# Designing a minibinder against a DUF2187 protein

The target is a DUF2187 domain-containing protein from Lactobacillaceae.

Target sequence: MPKKNDELTETEKSPFEVGDVVGFKIKKDDFTGTIEKGYKNAFLVSFKTDDPDILDSYHDKTVINWKDLTMIKQAPRPEKVEEEPKEDEPEK

Starting binder: SSEESAEERFERLIRELYKKFPNYINKIDNLLDMAEEYDIEDALDYLEDIEEFLEEIAAEEEAG

In silico complex, binder last:
């Protein structure tokens, strides 16, 4: 049996989900990014910048503790079971 | 059995990170700088997340 705990991780308990637009800081500068995935205590956030020092150091993704994120725009939440009719799938 | 303090574990895990990802030393330094004010338990958890991230980007670099 795996030793994994059934309890939620800190990121799973947090108010953030994949797709949320969030603010964060690197050093003294503010950035905006989109959550790509959650780890145990932090999220992977993708962002764009023209600053060559940030690109060289972080590229376009970084790991930010959930406590250091600020909600900017909440992605839609699946709070209810939604049916997806197959007939709505476009084939073009 | 030997007992390792949380602070000793943090230092050991950092050394292991540098050894495992020698091409990413500057990135590790920058990520650790963001954790500078964390208490030790949060810092240990962040190291675990950093390692997973570095494994993923190293794999992507090999693929592309």
């Amino acid at each position: 049996m795996p030793k994994k705990n059934d309890e939620l991780t800190e990121t799973e308990k947090s108010p953030f989900e994949v797709g949320d637009v969030v603010g964060f800081k690197i050093k003294k500068d503010d950035f905006t990014g989109t959550i790509e995935k959650g780890y145990k205590n932090a999220f992977l956030v993708s962002f764009k910048t023209d600053d060559p020092d940030i690109l060289d150091s972080y590229h376009d993704k970084t790991v930010i503790n959930w406590k250091d994120l600020t909600m900017i725009k909440q992605a839609p939440r699946p709070e209810k079971v939604e049916e997806e009719p197959k007939e709505d799938e476009p084939e073009k | 059995s030997s007992e390792e303090s949380a602070e000793e574990r943090f230092e050991r895990l950092i050394r292991e990170l540098y050894k495992k990802f020698p091409n990413y030393i500057n990135k590790i330094d920058n990520l650790l700088d963001m954790a500078e004010e964390y208490d030790i338990e949060d810092a240990l958890d962040y190291l675990e997340d950093i390692e997973e991230f570095l494994e993923e980007i190293a794999a992507e670099e090999e693929a592309g």

Every structure and binding outcome here is predicted, not measured.

## p.Asn26Arg, p.Lys27Arg and p.Asn30Gly

Note: together, the binder substitutions p.Asn26Arg, p.Lys27Arg and p.Asn30Gly are expected to strengthen the complex. All lie in helix 2. Position 26, previously without a partner, forms a salt bridge with target Asp56. Where binder Lys27 only grazes target Tyr58 and His59, arginine rests against both and hydrogen-bonds to His59 and the Ser57 backbone.

Gly30 gives up asparagine's packing but keeps the backbone hydrogen bond to target Tyr58, while binder Leu31 and Ile50 now reach target Val63. Removing a side chain may allow a closer fit, though no substitution can take sole credit. This mutant becomes the current lead.

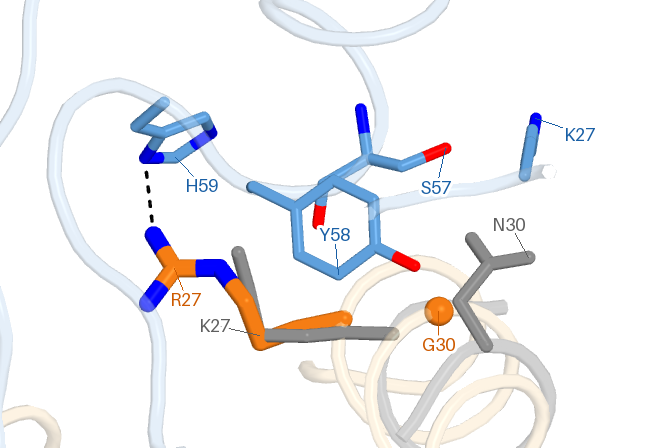
p.Lys27Arg and p.Asn30Gly (old side chains gray, new orange) beside target Lys27, Ser57, Tyr58 and His59 (blue). Dashes in these pictures mark polar contacts in a single prediction; the text counts only contacts that most of the models share.

## p.Tyr38Met and p.Gly64Gln

Against the target, p.Tyr38Met with p.Gly64Gln makes for a better predicted binder. In a binder loop, Tyr38 lies against target Asp68, whereas methionine only brushes Asn65 and Asp68. The binder's last residue, 64, has no lasting contact either way. Binder Arg27 gains a hydrogen bond to the target's Tyr58 backbone, but the substituted residues' own contacts do not explain the improvement. Both substitutions carry forward.

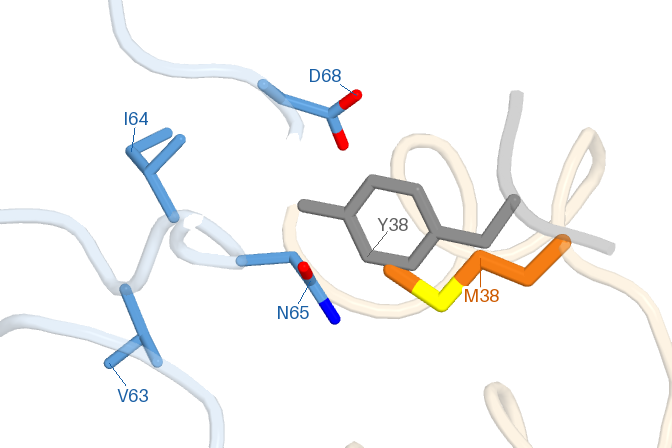
p.Tyr38Met near target Asn65 and Asp68.

## p.Arg27His and p.Glu52Lys

The binder is changed by p.Arg27His and p.Glu52Lys. What follows for predicted binding is severe impairment. His27 still meets target Tyr58 and His59 but lacks arginine's hydrogen bonds to the Tyr58 and Lys61 backbones, perhaps for want of reach. In helix 3, Lys52 loses glutamate's contact with target Tyr39. The binder shifts, and its Met34 leaves target Ile26 and Ile64. The current lead stays.

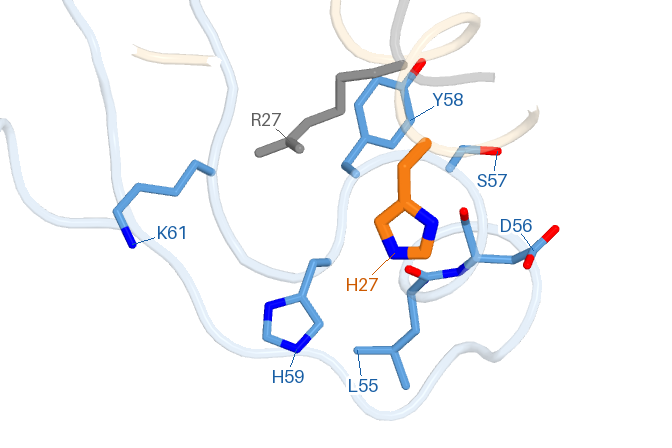
p.Arg27His near target Tyr58, His59 and Lys61.

## p.Arg27Gln, p.Tyr46Val and p.Phe53Ser

Note: p.Arg27Gln, p.Tyr46Val and p.Phe53Ser are expected to weaken the complex greatly. The mutant cannot be placed reliably on the target. In the current lead, two helix 3 rings cover a largely nonpolar patch: Tyr46 on target Ala42 and Val63, and Phe53 on target Tyr39, Leu44 and Val63. Valine and serine are probably too small to replace them, and Arg27's hydrogen bonds are also at risk. None is kept.

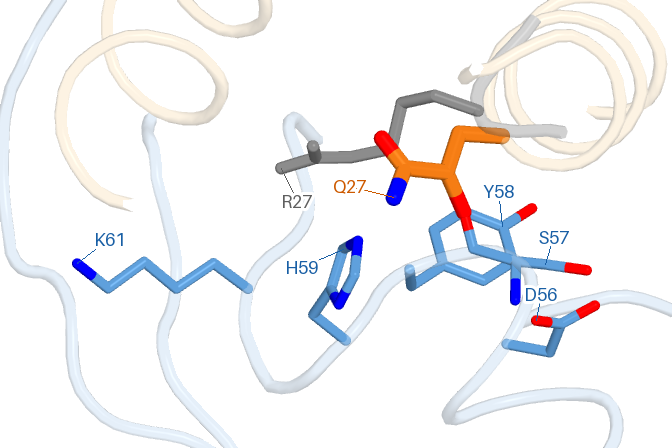
p.Arg27Gln near target Tyr58, His59 and Lys61.

## p.Arg26Ile and p.Phe53Tyr

Against the target, p.Arg26Ile with p.Phe53Tyr makes for a better modelled binder. Ile26 gives up the salt bridge to target Asp56 and hardly engages, suggesting that this ion pair is dispensable. Tyr53 covers target Tyr39, Leu44 and Val63 just as phenylalanine does, and binder Arg27 loses its bond to the target's Tyr58 backbone. These contacts leave the gain unexplained. The mutant becomes the current lead.

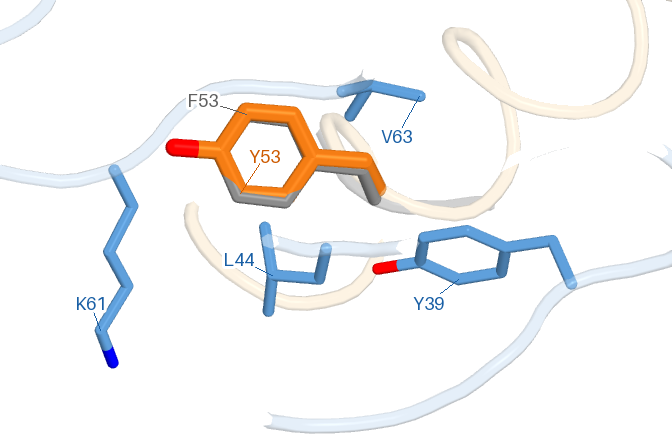
p.Phe53Tyr near target Tyr39, Leu44 and Val63.

## p.Tyr46Phe and p.Glu56Lys

With p.Tyr46Phe and p.Glu56Lys, what follows is a large impairment of computed binding. Phe46 still contacts target Val63 but has no hydroxyl to bond to its backbone. Farther along helix 3, Glu56 pairs with target Lys37 and hydrogen-bonds to target Tyr39; lysine does neither and may be repelled by Lys37. The binder docks differently, and the pair is dropped.

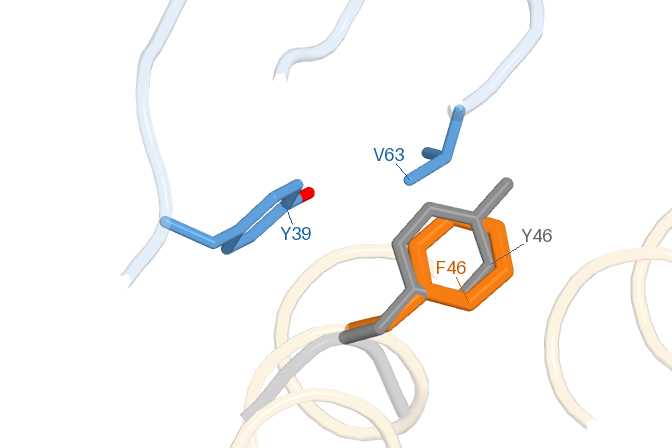
p.Tyr46Phe near target Tyr39 and Val63, with the old binder superimposed on the new pose.

## p.Leu31Ile, p.Tyr46His and p.Glu56Asp

Note: p.Leu31Ile, p.Tyr46His and p.Glu56Asp are expected to weaken the complex. Ile31 retains contact with target Val63, and Asp56 keeps the polar bonds to target Lys37 and Tyr39, though not the packing against Tyr39. His46 leaves target Ala42 and Val63 for Asn65, losing the backbone hydrogen bond, a plausible source of the cost. Binder Tyr53 gains contacts with target Lys61 and Thr62, but the current lead stands.

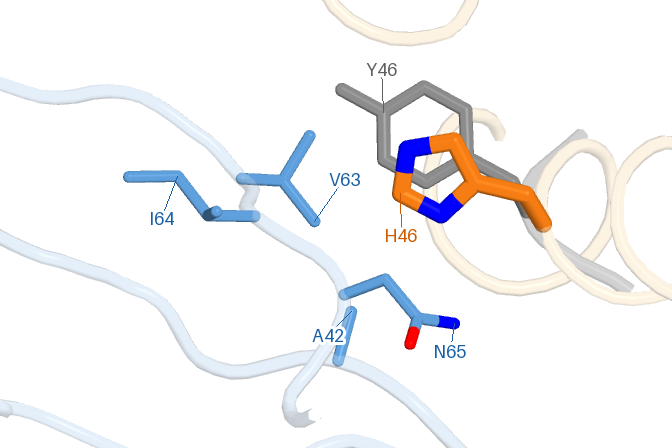
p.Tyr46His near target Ala42, Val63 and Asn65.

## p.Arg27Glu and p.Asp49Phe

Against the target, p.Arg27Glu with p.Asp49Phe makes for a far worse predicted binder. No dependable arrangement emerges. In the current lead, Asp49 on helix 3 hydrogen-bonds to the backbone of target Lys40, Asn41 and Ala42. A carboxylate suits such a run of backbone amides, and phenylalanine cannot replace those bonds. Glu27 also reverses the charge beside target Tyr58 and His59. Neither is kept.

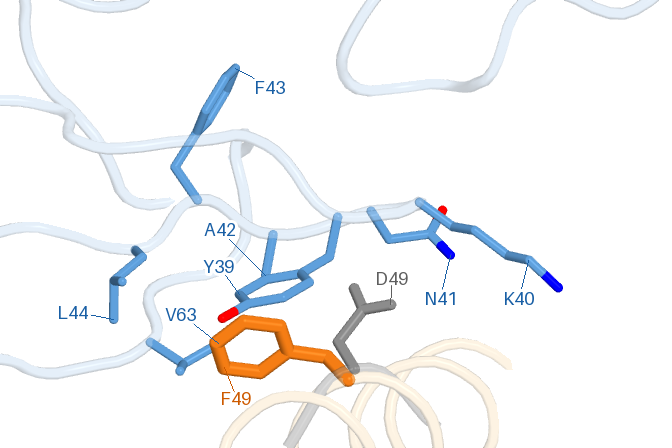
p.Asp49Phe near target Lys40, Asn41 and Ala42, with the mutant superimposed on the earlier pose.

## p.Asp49Leu and p.Glu56Trp

The binder is changed by p.Asp49Leu and p.Glu56Trp, and modelled binding suffers badly. Its position on the target becomes uncertain. Leucine resembles aspartate in shape, but its side chain cannot hydrogen-bond to the target backbone, and tryptophan cannot form Glu56's salt bridge with target Lys37. Either loss could be responsible. The current lead remains.

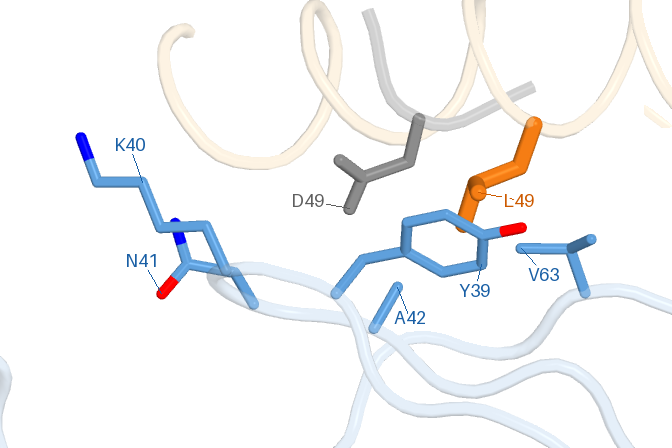
p.Asp49Leu near target Tyr39, Lys40, Asn41 and Ala42.

## p.Asp42Glu and p.Glu52Lys

Note: p.Asp42Glu and p.Glu52Lys are expected to weaken the complex sharply. In the current lead's helix 3, Asp42 pairs with target Lys67 and Glu52 leans on target Tyr39; the mutant has no trustworthy placement to compare. Glu42 preserves the charge, so suspicion falls more on Lys52, which adds positive charge near a lysine-rich target surface, although it is not tested alone. Both are discarded.

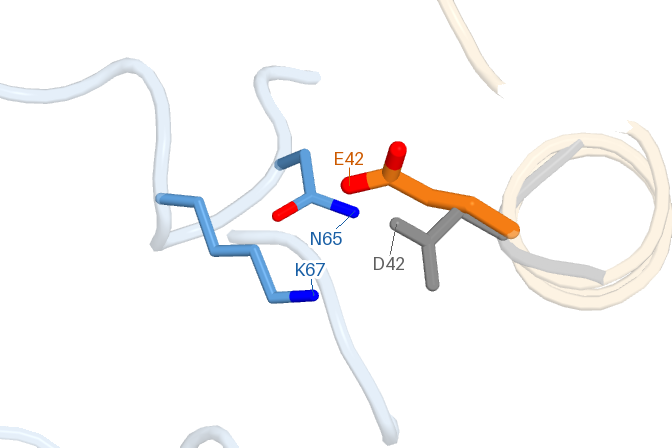
p.Asp42Glu near target Asn65 and Lys67, with the mutant superimposed on the earlier pose.

## p.Arg27Lys, p.Asp42Tyr and p.Tyr46Glu

Against the target, p.Arg27Lys, p.Asp42Tyr and p.Tyr46Glu make for a much worse predicted binder. Binder Lys27 only skims target Ser57 and Tyr58, without arginine's hydrogen bonds. Tyr42 touches target Lys67 but forfeits the salt bridge. Glu46 abandons target Ala42 and Val63 for Asn65 and sits near target Asp68, where like charges probably repel. None carries forward.

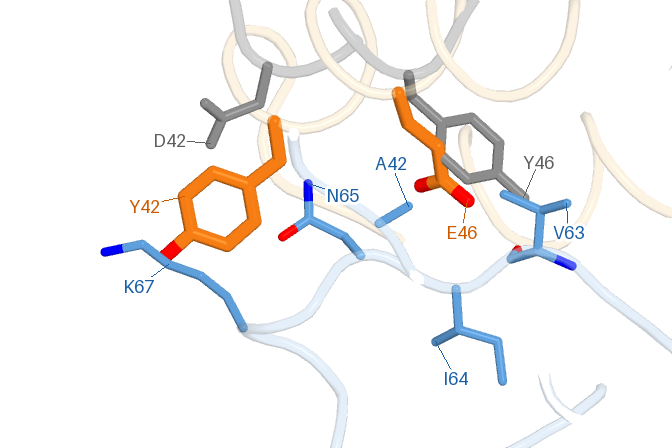
p.Tyr46Glu and p.Asp42Tyr near target Ala42, Val63, Asn65 and Lys67.

## p.Met34Ala, p.Asp45Glu and p.Tyr53Glu

After p.Met34Ala, p.Asp45Glu and p.Tyr53Glu, what follows for computed binding is major impairment. No convincing complex is modelled. In the current lead, Met34 of helix 2 nestles among target Ile26, Tyr58, Thr62 and Ile64, a space alanine would probably leave empty. Glu53 puts a charge where a ring covers target Leu44 and Val63. Lengthening Asp45, which touches target Asn41, looks milder but cannot be judged separately. All are dropped.

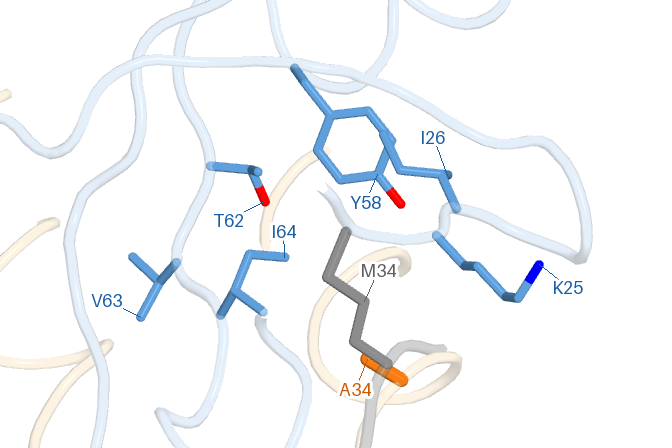
p.Met34Ala near target Ile26, Tyr58, Thr62 and Ile64, with the mutant superimposed on the earlier pose.

## p.Arg27Gln and p.Asp49Glu

Note: p.Arg27Gln and p.Asp49Glu are expected to weaken the complex severely. Gln27 keeps a hydrogen bond to target His59 but loses arginine's packing and its bond to the Ser57 backbone. Glu49 preserves aspartate's backbone bonds, yet its extra length may disturb its neighbours: target Lys40 switches from binder Glu48 to Asp45, and binder Tyr53 leaves target Tyr39. The current lead is retained.

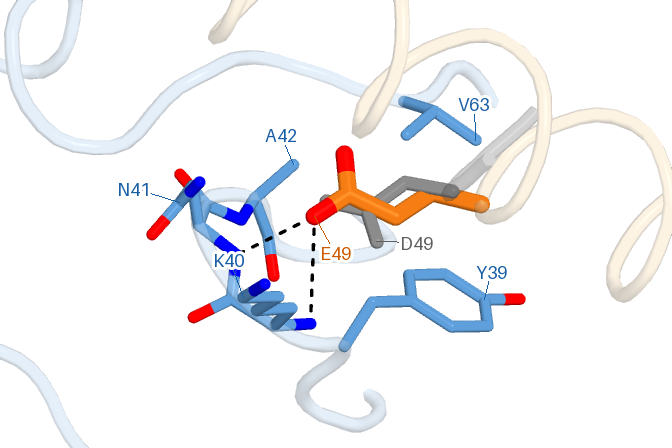
p.Asp49Glu near target Tyr39, Lys40, Asn41 and Ala42.

## p.Leu31Val and p.Asp49Ile

Against the target, p.Leu31Val with p.Asp49Ile makes for a far poorer modelled binder. Its placement is unresolved. Valine may fall short of Leu31's contact with target Val63, but the likelier problem is that Ile49, like phenylalanine and leucine, offers no side-chain bonds to the target backbone at Lys40 to Ala42. Neither is adopted.

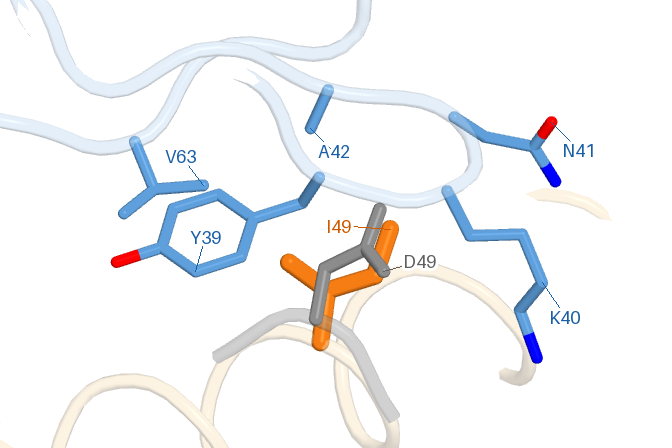
p.Asp49Ile near target Tyr39, Lys40, Asn41 and Ala42.

## p.Arg27Tyr and p.Met38His

The binder is changed by p.Arg27Tyr and p.Met38His. What follows is a steep fall in predicted binding. Tyr27 holds on to target His59 but loses the Tyr58 packing and Ser57 backbone bond. His38 gains a hydrogen bond to target Asp68. Meanwhile, binder Met34 parts from target Ile26 and Thr62, and binder Ile50 from target Val63, so lost packing may outweigh the new bond. The current lead stays.

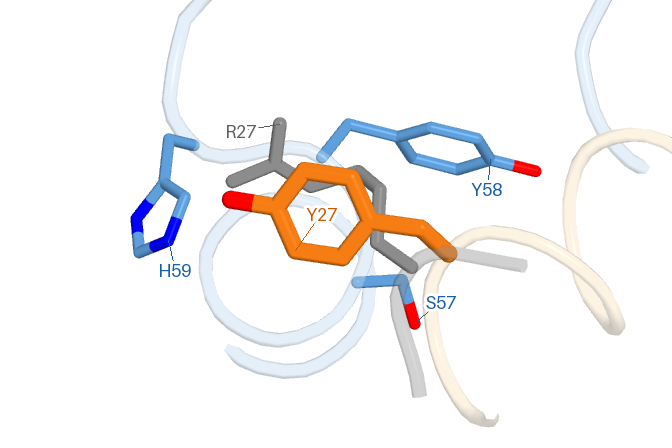
p.Arg27Tyr near target Ser57, Tyr58 and His59.

## p.Met34His and p.Tyr46Gln

Note: p.Met34His and p.Tyr46Gln are expected to weaken the complex. His34 leaves methionine's niche by target Ile26 and Ile64 to hydrogen-bond with target Asp68. Gln46 keeps the bond to the target's Val63 backbone but not the ring's packing against Ala42 and Val63. Polar bonds seem a poor exchange for nonpolar contact here. The pair is set aside.

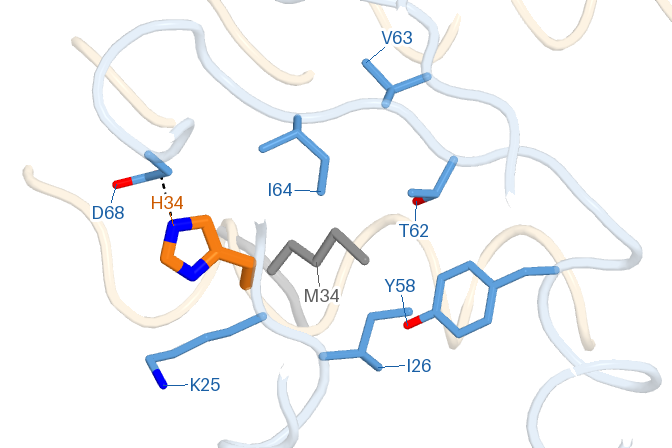
p.Met34His near target Ile26, Tyr58, Ile64 and Asp68.

## p.Arg27Lys and p.Tyr53Asn

Against the target, p.Arg27Lys with p.Tyr53Asn makes for a far worse predicted binder. The binder sits differently, and its Lys27 bonds to the backbone of target Leu55 and Asp56 instead of engaging Ser57 to His59. Asn53 loses the ring's contacts with target Tyr39, Leu44 and Val63 and merely grazes Tyr58. Losing anchors on both helices plausibly explains the rearrangement. Neither substitution is kept.

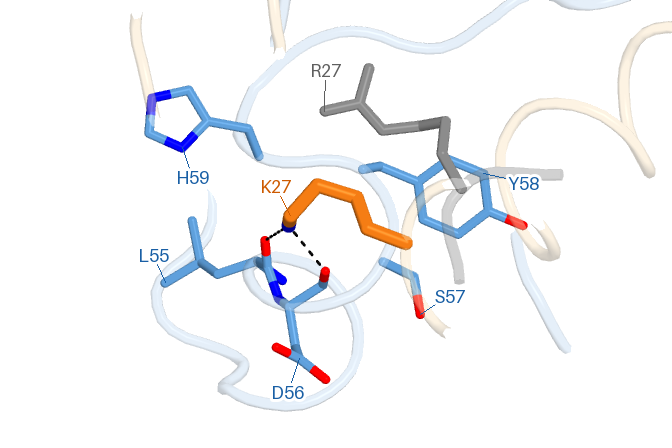
p.Arg27Lys near target Leu55, Asp56, Ser57, Tyr58 and His59.

## The resulting design and what the target wants

The best design is the mutant produced by p.Arg26Ile and p.Phe53Tyr. Relative to the start, it carries p.Asn26Ile, p.Lys27Arg, p.Asn30Gly, p.Tyr38Met, p.Phe53Tyr and p.Gly64Gln. It is predicted to bind far better, with a confidently modelled interface.

Final binder: SSEESAEERFERLIRELYKKFPNYIIRIDGLLDMAEEMDIEDALDYLEDIEEYLEEIAAEEEAQ

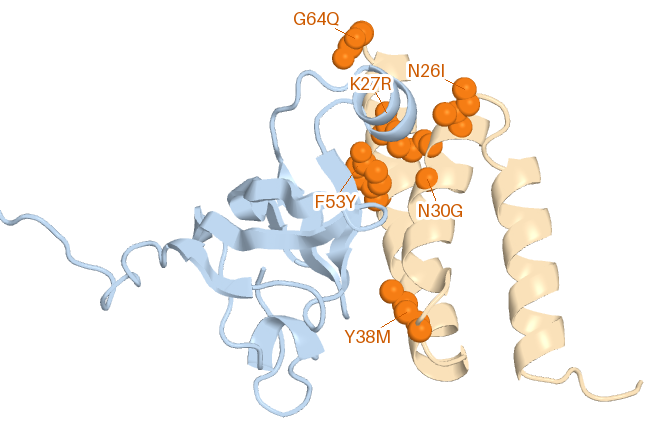
The final complex, with the target pale blue, the binder pale orange and side chains that differ from the start as orange spheres.

Because every mutant combines substitutions, preferences at single positions are inferences. On binder helix 2, the predictions favor Arg27, which both packs and hydrogen-bonds along target Ser57 to His59, accompanied by a small Gly30. They also favor nonpolar Leu31 against target Val63 and a long, nonpolar Met34 by target Ile26 and Ile64.

On helix 3, they favor Tyr46, whose ring and hydroxyl both engage target Val63, and an aromatic residue at 53 over target Tyr39, Leu44 and Val63. The short carboxylate of Asp49 suits the target backbone from Lys40 to Ala42, while acidic residues at binder positions 42, 48 and 56 meet target Lys67, Lys40 and Lys37.

The predictions argue against replacing binder Arg27, Tyr46 or Asp49, even with close relatives, against small or strongly polar side chains at 34 and 53, and against lysine at 52 or 56.